The target is a DUF5655 domain-containing protein from Eubacteriales, possibly a single domain of it, with the sequence: MDSDILFLWEGWPSALALYVQLEGRLLERYPGMQIRTTKTQVSFSNRYIFALASPPKRKKEDHLVVSFGLGYEKRSPRIFCAAEAARNRWTHHVAVRTPEELDAELFGWLDEAYAFSAAK

Its site is a largely helical surface near the amino terminus, where nonpolar side chains lie among polar and acidic ones. The starting design is an 83-residue minibinder: NLRLIIIRFLVRLARRASPSARERVVQMAYDFILNGNVPAAVAAAAERAAGEEEDEEEEEELIESVLSMFFSGEEADLLEQNQ

Modelled complex:
Amino acid sequence: MDSDILFLWEGWPSALALYVQLEGRLLERYPGMQIRTTKTQVSFSNRYIFALASPPKRKKEDHLVVSFGLGYEKRSPRIFCAAEAARNRWTHHVAVRTPEELDAELFGWLDEAYAFSAAK
Amino acid sequence: NLRLIIIRFLVRLARRASPSARERVVQMAYDFILNGNVPAAVAAAAERAAGEEEDEEEEEELIESVLSMFFSGEEADLLEQNQ
Repeated sequence: MDSDILFLWEGWPSALALYVQLEGRLLERYPGMQIRTTKTQVSFSNRYIFALASPPKRKKEDHLVVSFGLGYEKRSPRIFCAAEAARNRWTHHVAVRTPEELDAELFGWLDEAYAFSAAK
Repeated sequence: NLRLIIIRFLVRLARRASPSARERVVQMAYDFILNGNVPAAVAAAAERAAGEEEDEEEEEELIESVLSMFFSGEEADLLEQNQ
């Protein structure tokens, strides 16, 4: 267990609880996935980074941000921001506020990102 | 929310813990988040620390008290001596 995880989420206890649930589900879903923690985010990789978990930008908010990369722009009301980080490489951002939002739709998008990353 | 109060307190404990004690604090935090397990004295200290939010000195005293009570094993003592 990595104390850098706890320190990243200092000040965001709800986001930390959601993160720990997400981490467990991802480890179960993607054997061989690698987790790396920095001062600002957690990255999940297979061949390349396919997803990120980060705290919200504002200290007043306490939600989990899940980000994932695809070769195209996915559109959904749940995706509050999407940006083309490189040609045909789109990063998508989802706010997760409750355990129920760690759902089949989100994991379906993460599966897609995982496959995209693995195929490169 | 008592759950969030306890989580916040456990993170602050980890911040102040020695390296060997820190691993045990992290394990306690994961166990609490996933399974709801935490010593009653730790939960009580977390509640008291939340009531002392404006007084960082008193909160730090609570943190050090909990660390001494639950996380002062032989490994923690050796690391403190070497610092």

Binder helix 1 runs across target Leu6, Phe7, Glu10, Pro13, Ser14 and Leu16, and helix 2 spans the surface from target Met1 to Glu23. All structures and binding outcomes are computed predictions, not measurements.

Together, Leu4Met, Val26Ser and Tyr30Met likely disfavor complex formation strongly. In the starting design, binder Leu4 touches target Pro13 and Ser14, and binder Val26 rests against target Met1, Ser3 and Leu6. Binder Tyr30 covers target Met1 and Val20 and hydrogen-bonds to target Glu23. The variant cannot be placed reliably, plausibly because serine offers less nonpolar surface and methionine lacks tyrosine's ring and hydroxyl.

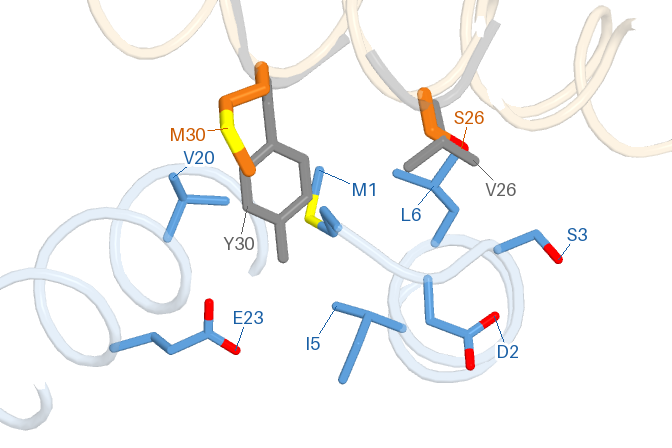
Tyr30Met and Val26Ser near target Met1, Leu6, Val20 and Glu23, with old side chains gray, new ones orange and target residues blue. Throughout, dashed lines are the polar contacts of just the one model drawn; the text counts only contacts that most of the models share.

Leu4Val with Ile33Arg is predicted to be a large regression from the starting design. Binder Ile33, on helix 2, sits against target Leu16, Ala17 and Val20. No dependable arrangement emerges for the variant. A long, charged arginine probably suits this nonpolar patch poorly, although the shorter side chain at binder position 4 may contribute.

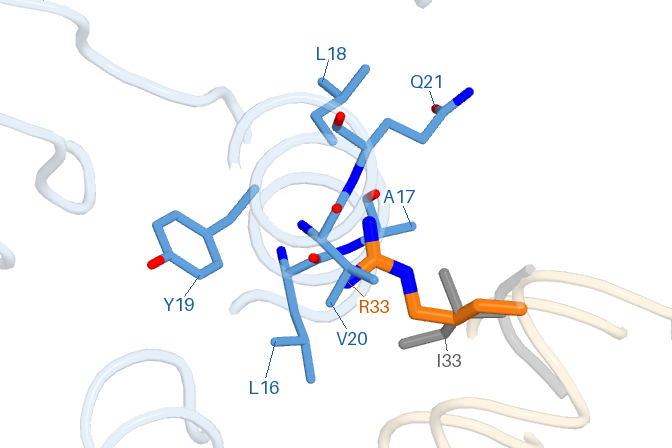
Ile33Arg, laid onto the earlier design's pose, near target Leu16, Ala17 and Val20.

If the binder takes on Ile7Arg and Arg22Glu, its engagement with the target will likely be severely impaired. Binder Ile7 originally meets target Pro13 and Leu16, while binder Arg22 lies along target Ser3 and Phe7. The new contacts are uncertain. One edit brings charge to a nonpolar surface, the other removes a cation from beside an aromatic ring, and either could explain the loss.

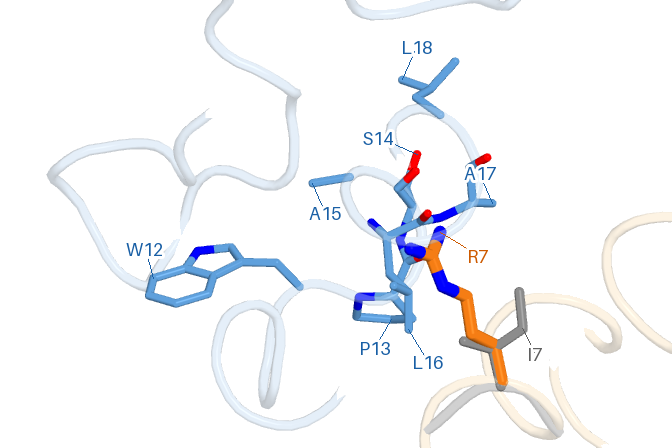
Ile7Arg, superimposed on the earlier design's pose, near target Pro13 and Leu16.

The variant with Ile7Thr and Tyr30Glu is expected to bind far more weakly than the starting design. Its position on the target is unresolved. Threonine offers target Pro13 and Leu16 a smaller, more polar partner, and glutamate would replace the hydrogen bond to target Glu23 with a possible repulsion.

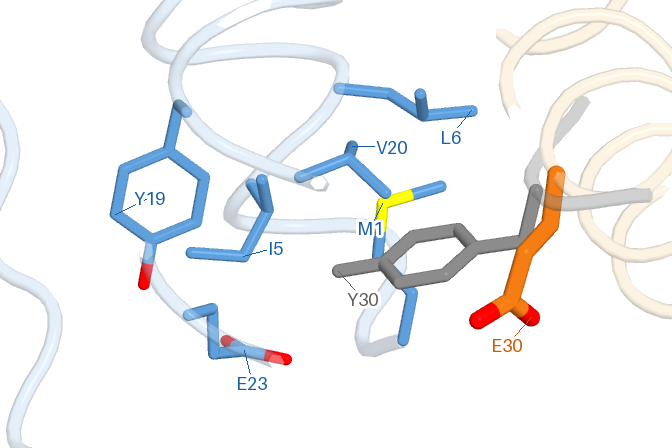
Tyr30Glu with target Met1, Val20 and Glu23.

With Val11His, Arg22Thr and Gln27Phe, the binder likely ranks far below the starting design. Binder Val11 contacts target Leu6 and Glu10 before the change, and binder Gln27 contacts target Met1. No trustworthy complex results. Histidine may be too bulky and polar for valine's place, and threonine too short to reach target Phe7, but the three effects cannot be separated.

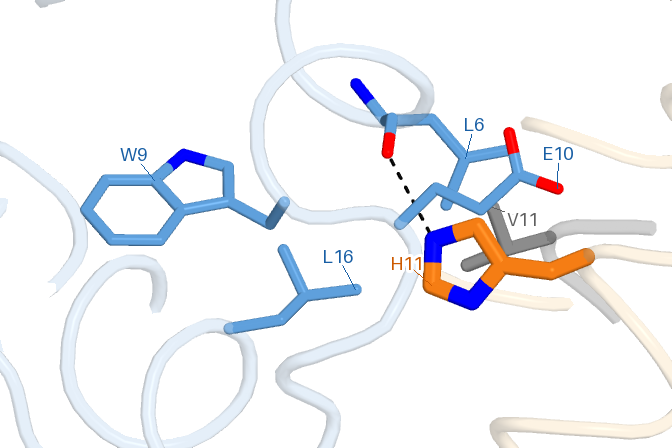
Val11His with target Leu6, Trp9, Glu10 and Leu16.

Gln27Arg with Glu53Pro likely favors complex formation, and both edits are carried forward in the best design so far. Binder Arg27 keeps glutamine's contact with target Met1, and neighboring binder Val26 now also reaches target Asp2. Binder position 53, in a loop, makes no lasting target contact in either form. A less negative binder may suit this acidic site, and proline may stiffen the loop.

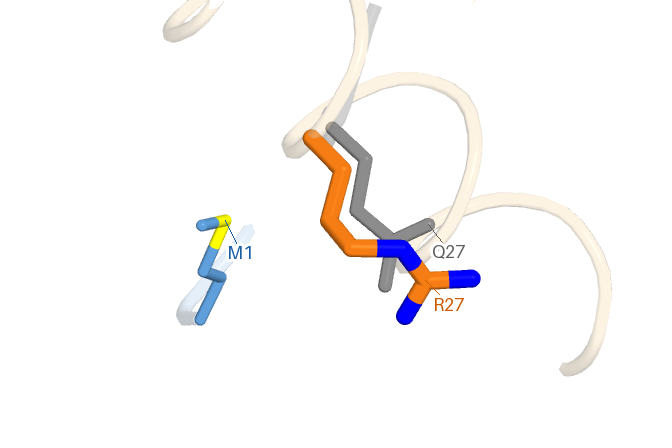
Gln27Arg beside target Met1.

Ile33Val with Pro53Glu is a large predicted regression from the best design so far. Binder Ile33 touches target Ala17 and Val20 in that design, whereas the variant has no well-defined placement. Because Pro53Glu only restores the starting loop residue, the shorter valine is the likelier cause. This suggests that even one carbon matters at this patch.

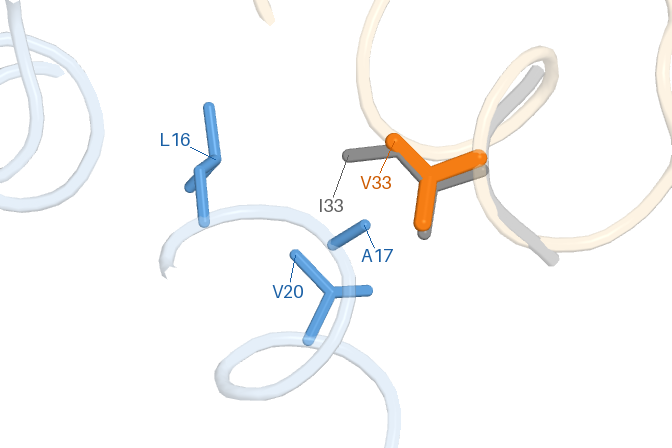
Ile33Val with target Leu16, Ala17 and Val20.

If the binder takes on Leu4Asp, Gly51Glu and Phe70Leu, its engagement will likely be enhanced, so all three are kept. Binder Asp4 retains leucine's contact with target Pro13, loses that with target Ser14, and lies near the like charge of target Asp62. These contacts do not explain the gain. Binder positions 51 and 70, in helices 3 and 4, have no persistent target contact and might act through the fold, since glutamate favors a helix more than glycine does.

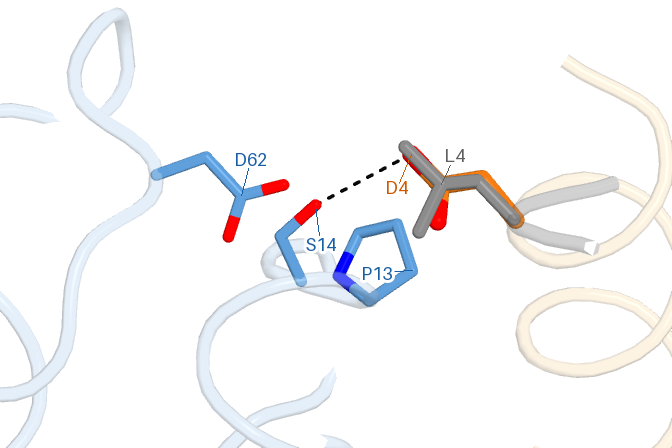
Leu4Asp with target Pro13, Ser14 and Asp62.

The variant with Arg15His, Val26Lys and Tyr30Lys is expected to bind much more weakly than the best design so far. There, binder Arg15 leans on target Phe7 and forms a salt bridge with target Glu10, which a shorter, mostly neutral histidine is unlikely to maintain. The lysines would bring charge against target Met1, Leu6 and Val20. With no reliable geometry for the variant, these explanations remain inferences.

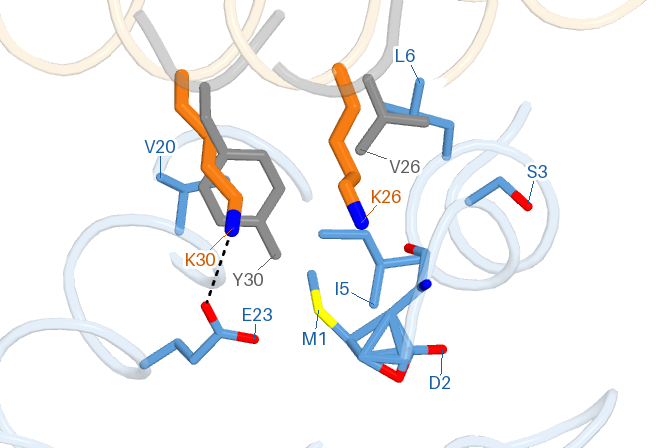
Tyr30Lys and Val26Lys near target Met1, Leu6, Val20 and Glu23.

With Ile7Val, Arg12Glu and Arg27Glu, the binder likely ranks below the best design so far. Binder Val7 keeps contact with target Pro13 and adds target Leu16, while binder Glu27 still meets target Met1. Binder Arg3 and Asp4 gain contacts with target Ala17 and Ser14, respectively. However, where binder Arg12 only grazes target Glu10, its replacement puts a like charge nearby. Added negative charge may outweigh the extra packing.

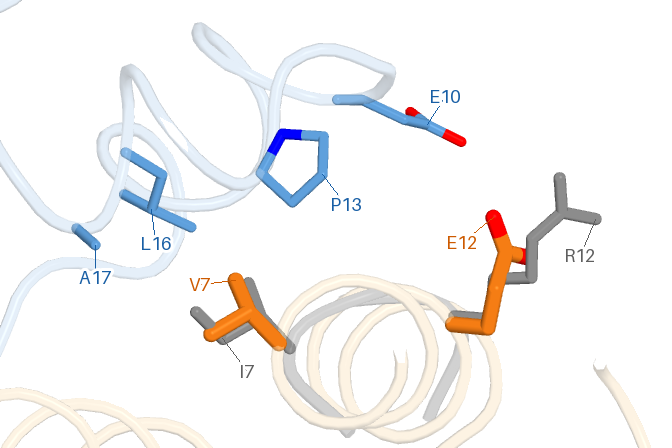
Ile7Val and Arg12Glu with target Glu10, Pro13, Leu16 and Ala17.

Arg22Phe combined with Leu34Thr likely disfavors complex formation by a wide margin. Binder Arg22 contacts target Ser3 and Phe7 beforehand, and binder Leu34 contacts target Val20 and Gln21. The variant's interface cannot be established. Phenylalanine may be a poor substitute for arginine's charge and flexible reach, and threonine would cover less of target Val20.

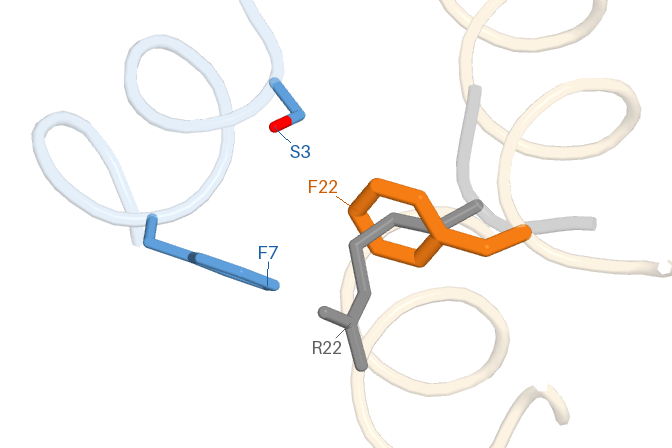
Arg22Phe with target Ser3 and Phe7.

For Ile7Phe with Ala14Gly, the prediction is a steep regression from the best design so far. The edits alter the contacts of binder Ile7 with target Pro13 and of binder Ala14 with target Phe7, and the resulting placement is uncertain. The larger ring may crowd the interface, while glycine removes a methyl group and may loosen helix 1.

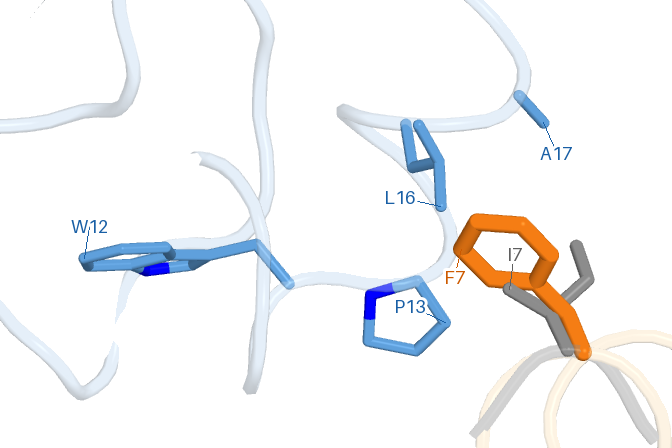
Ile7Phe, overlaid on the earlier design's pose, near target Trp12, Pro13 and Leu16.

If the binder takes on Ala14Ser and Asp31Ala, its engagement will likely be enhanced, and both edits are retained. Binder position 14 shifts its contact from target Phe7 to Leu6, and binder Val26 gains target Ile5, suggesting a small reseating of the helices. Binder position 31 makes no sustained target contact, but alanine there removes a negative charge and may stabilize helix 2.

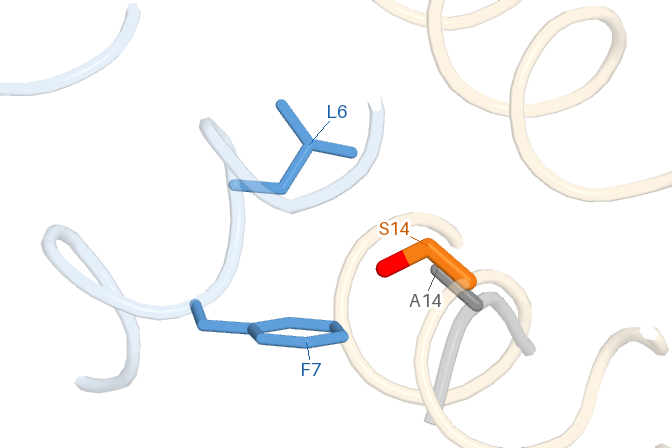
Ala14Ser with target Leu6 and Phe7.

The variant with Ser14Ala and Leu62Ala is predicted to bind more weakly than the best design so far. Binder Ala14 returns from target Leu6 to Phe7, and binder Val26 loses target Ile5. This reversal supports a role for serine without isolating it, because shortening binder Leu62, outside the interface in helix 4, could also weaken the fold.

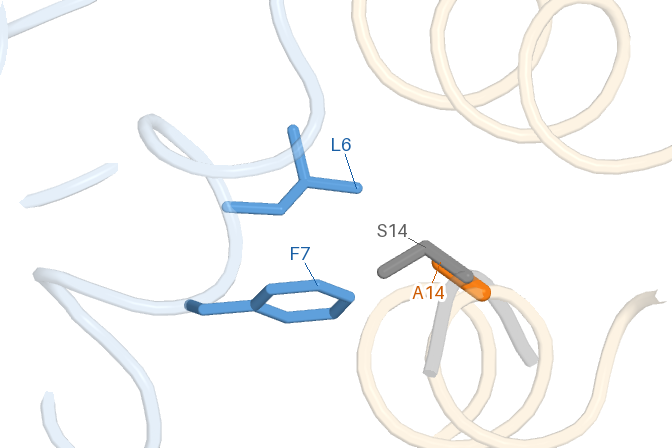
Ser14Ala with target Leu6 and Phe7.

With Glu58Val and Met69Ala, the binder likely ranks alongside the best design so far, and the edits are not kept. Both positions lie in binder helix 4 and lack consistent target contacts before and after, which fits the neutral result.

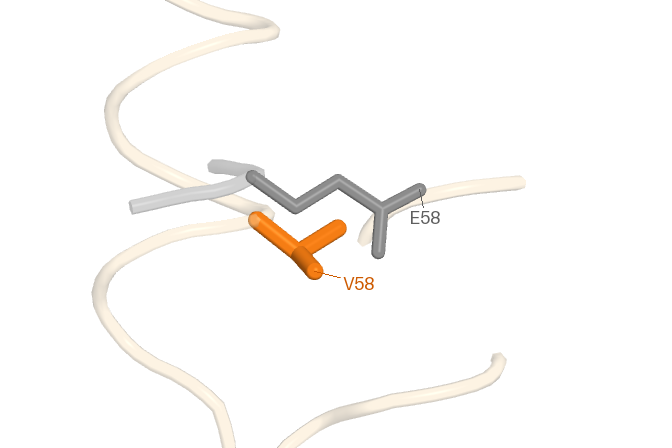
Glu58Val, with no target residue close enough to be drawn.

Met69Ala with Phe71Glu likely leaves complex formation about the same, and neither edit is adopted. These binder positions also stay out of the interface, so helix 4 appears to tolerate losing some nonpolar bulk.

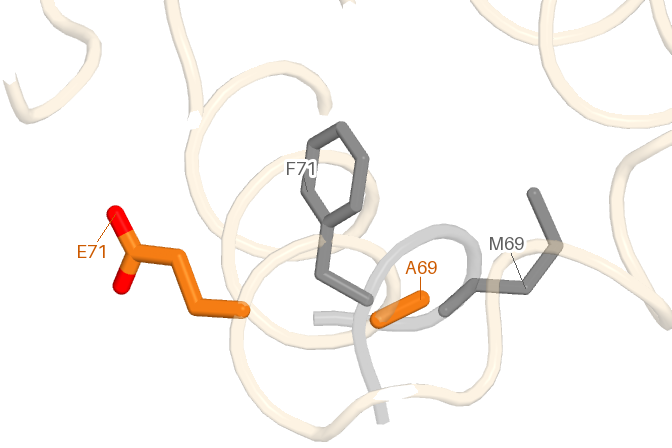
Met69Ala and Phe71Glu, with no target residue near enough to appear.

Arg8Tyr with Arg22His is predicted to be a large regression from the best design so far. Binder Arg8 rests on target Pro13, whereas tyrosine only brushes target Gly11 and Pro13. Binder His22 keeps arginine's contacts with target Ser3 and Phe7. Elsewhere, binder Asp4 gains a hydrogen bond to target Ser14, and binder Val26 loses target Ile5. Looser packing and the removal of two positive charges near an acidic surface may account for the drop.

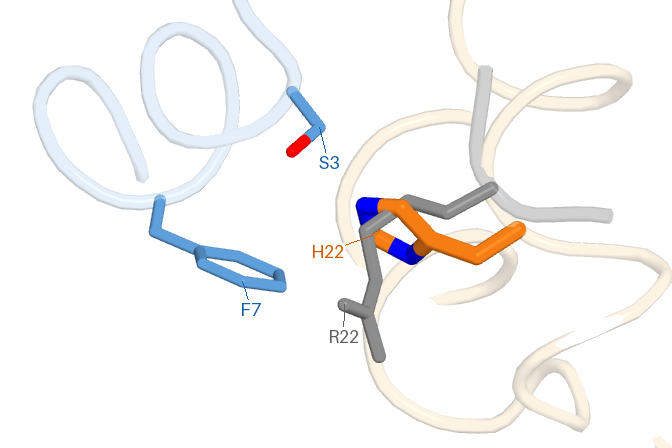
Arg22His with target Ser3 and Phe7.

The best design overall carries Leu4Asp, Ala14Ser, Gln27Arg, Asp31Ala, Gly51Glu, Glu53Pro and Phe70Leu. It is predicted to bind far better than the starting design, through a confidently modeled interface. Its sequence is: NLRDIIIRFLVRLSRRASPSARERVVRMAYAFILNGNVPAAVAAAAERAAEEPEDEEEEEELIESVLSMLFSGEEADLLEQNQ

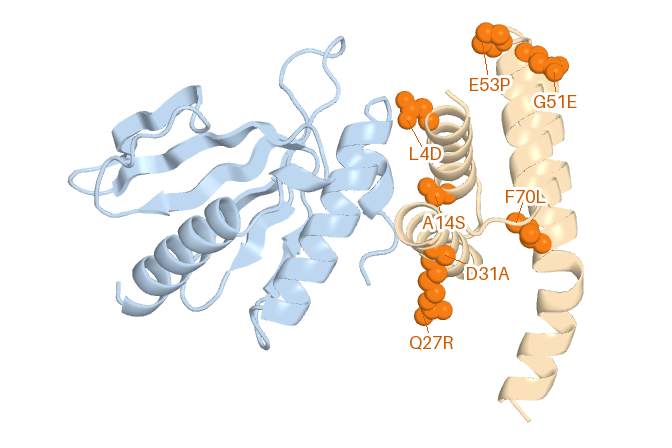
The whole final complex, with the target pale blue, the binder pale orange and side chains that differ from the start as orange spheres.

The predictions favor a binder whose two contacting helices present a closely fitted nonpolar face. On helix 1, Ile7 meets target Pro13 and Val11 meets target Leu6. On helix 2, Val26 and Ala29 cover the area around target Leu6, while Ile33 and Leu34 together cover target Leu16, Ala17 and Val20. Binder Tyr30 combines aromatic packing with a hydrogen bond to target Glu23. Binder arginines border this face, with Arg8 at target Pro13, Arg15 bridging to target Glu10, Arg22 at target Phe7 and Arg27 at target Met1. Binder position 14 suits a small residue, probably serine over alanine, while position 4 accepts aspartate and several helix 4 positions tolerate change.

The predictions disfavor charged or more polar replacements at binder positions 7, 11, 26, 30, 33 and 34, a bulky ring at 7, a shorter side chain at 33, an acid near target Glu10, and loss of the bordering arginines. Every variant that replaces binder Arg22 ranks far lower. Because all variants combine edits, these preferences are inferred from patterns across designs.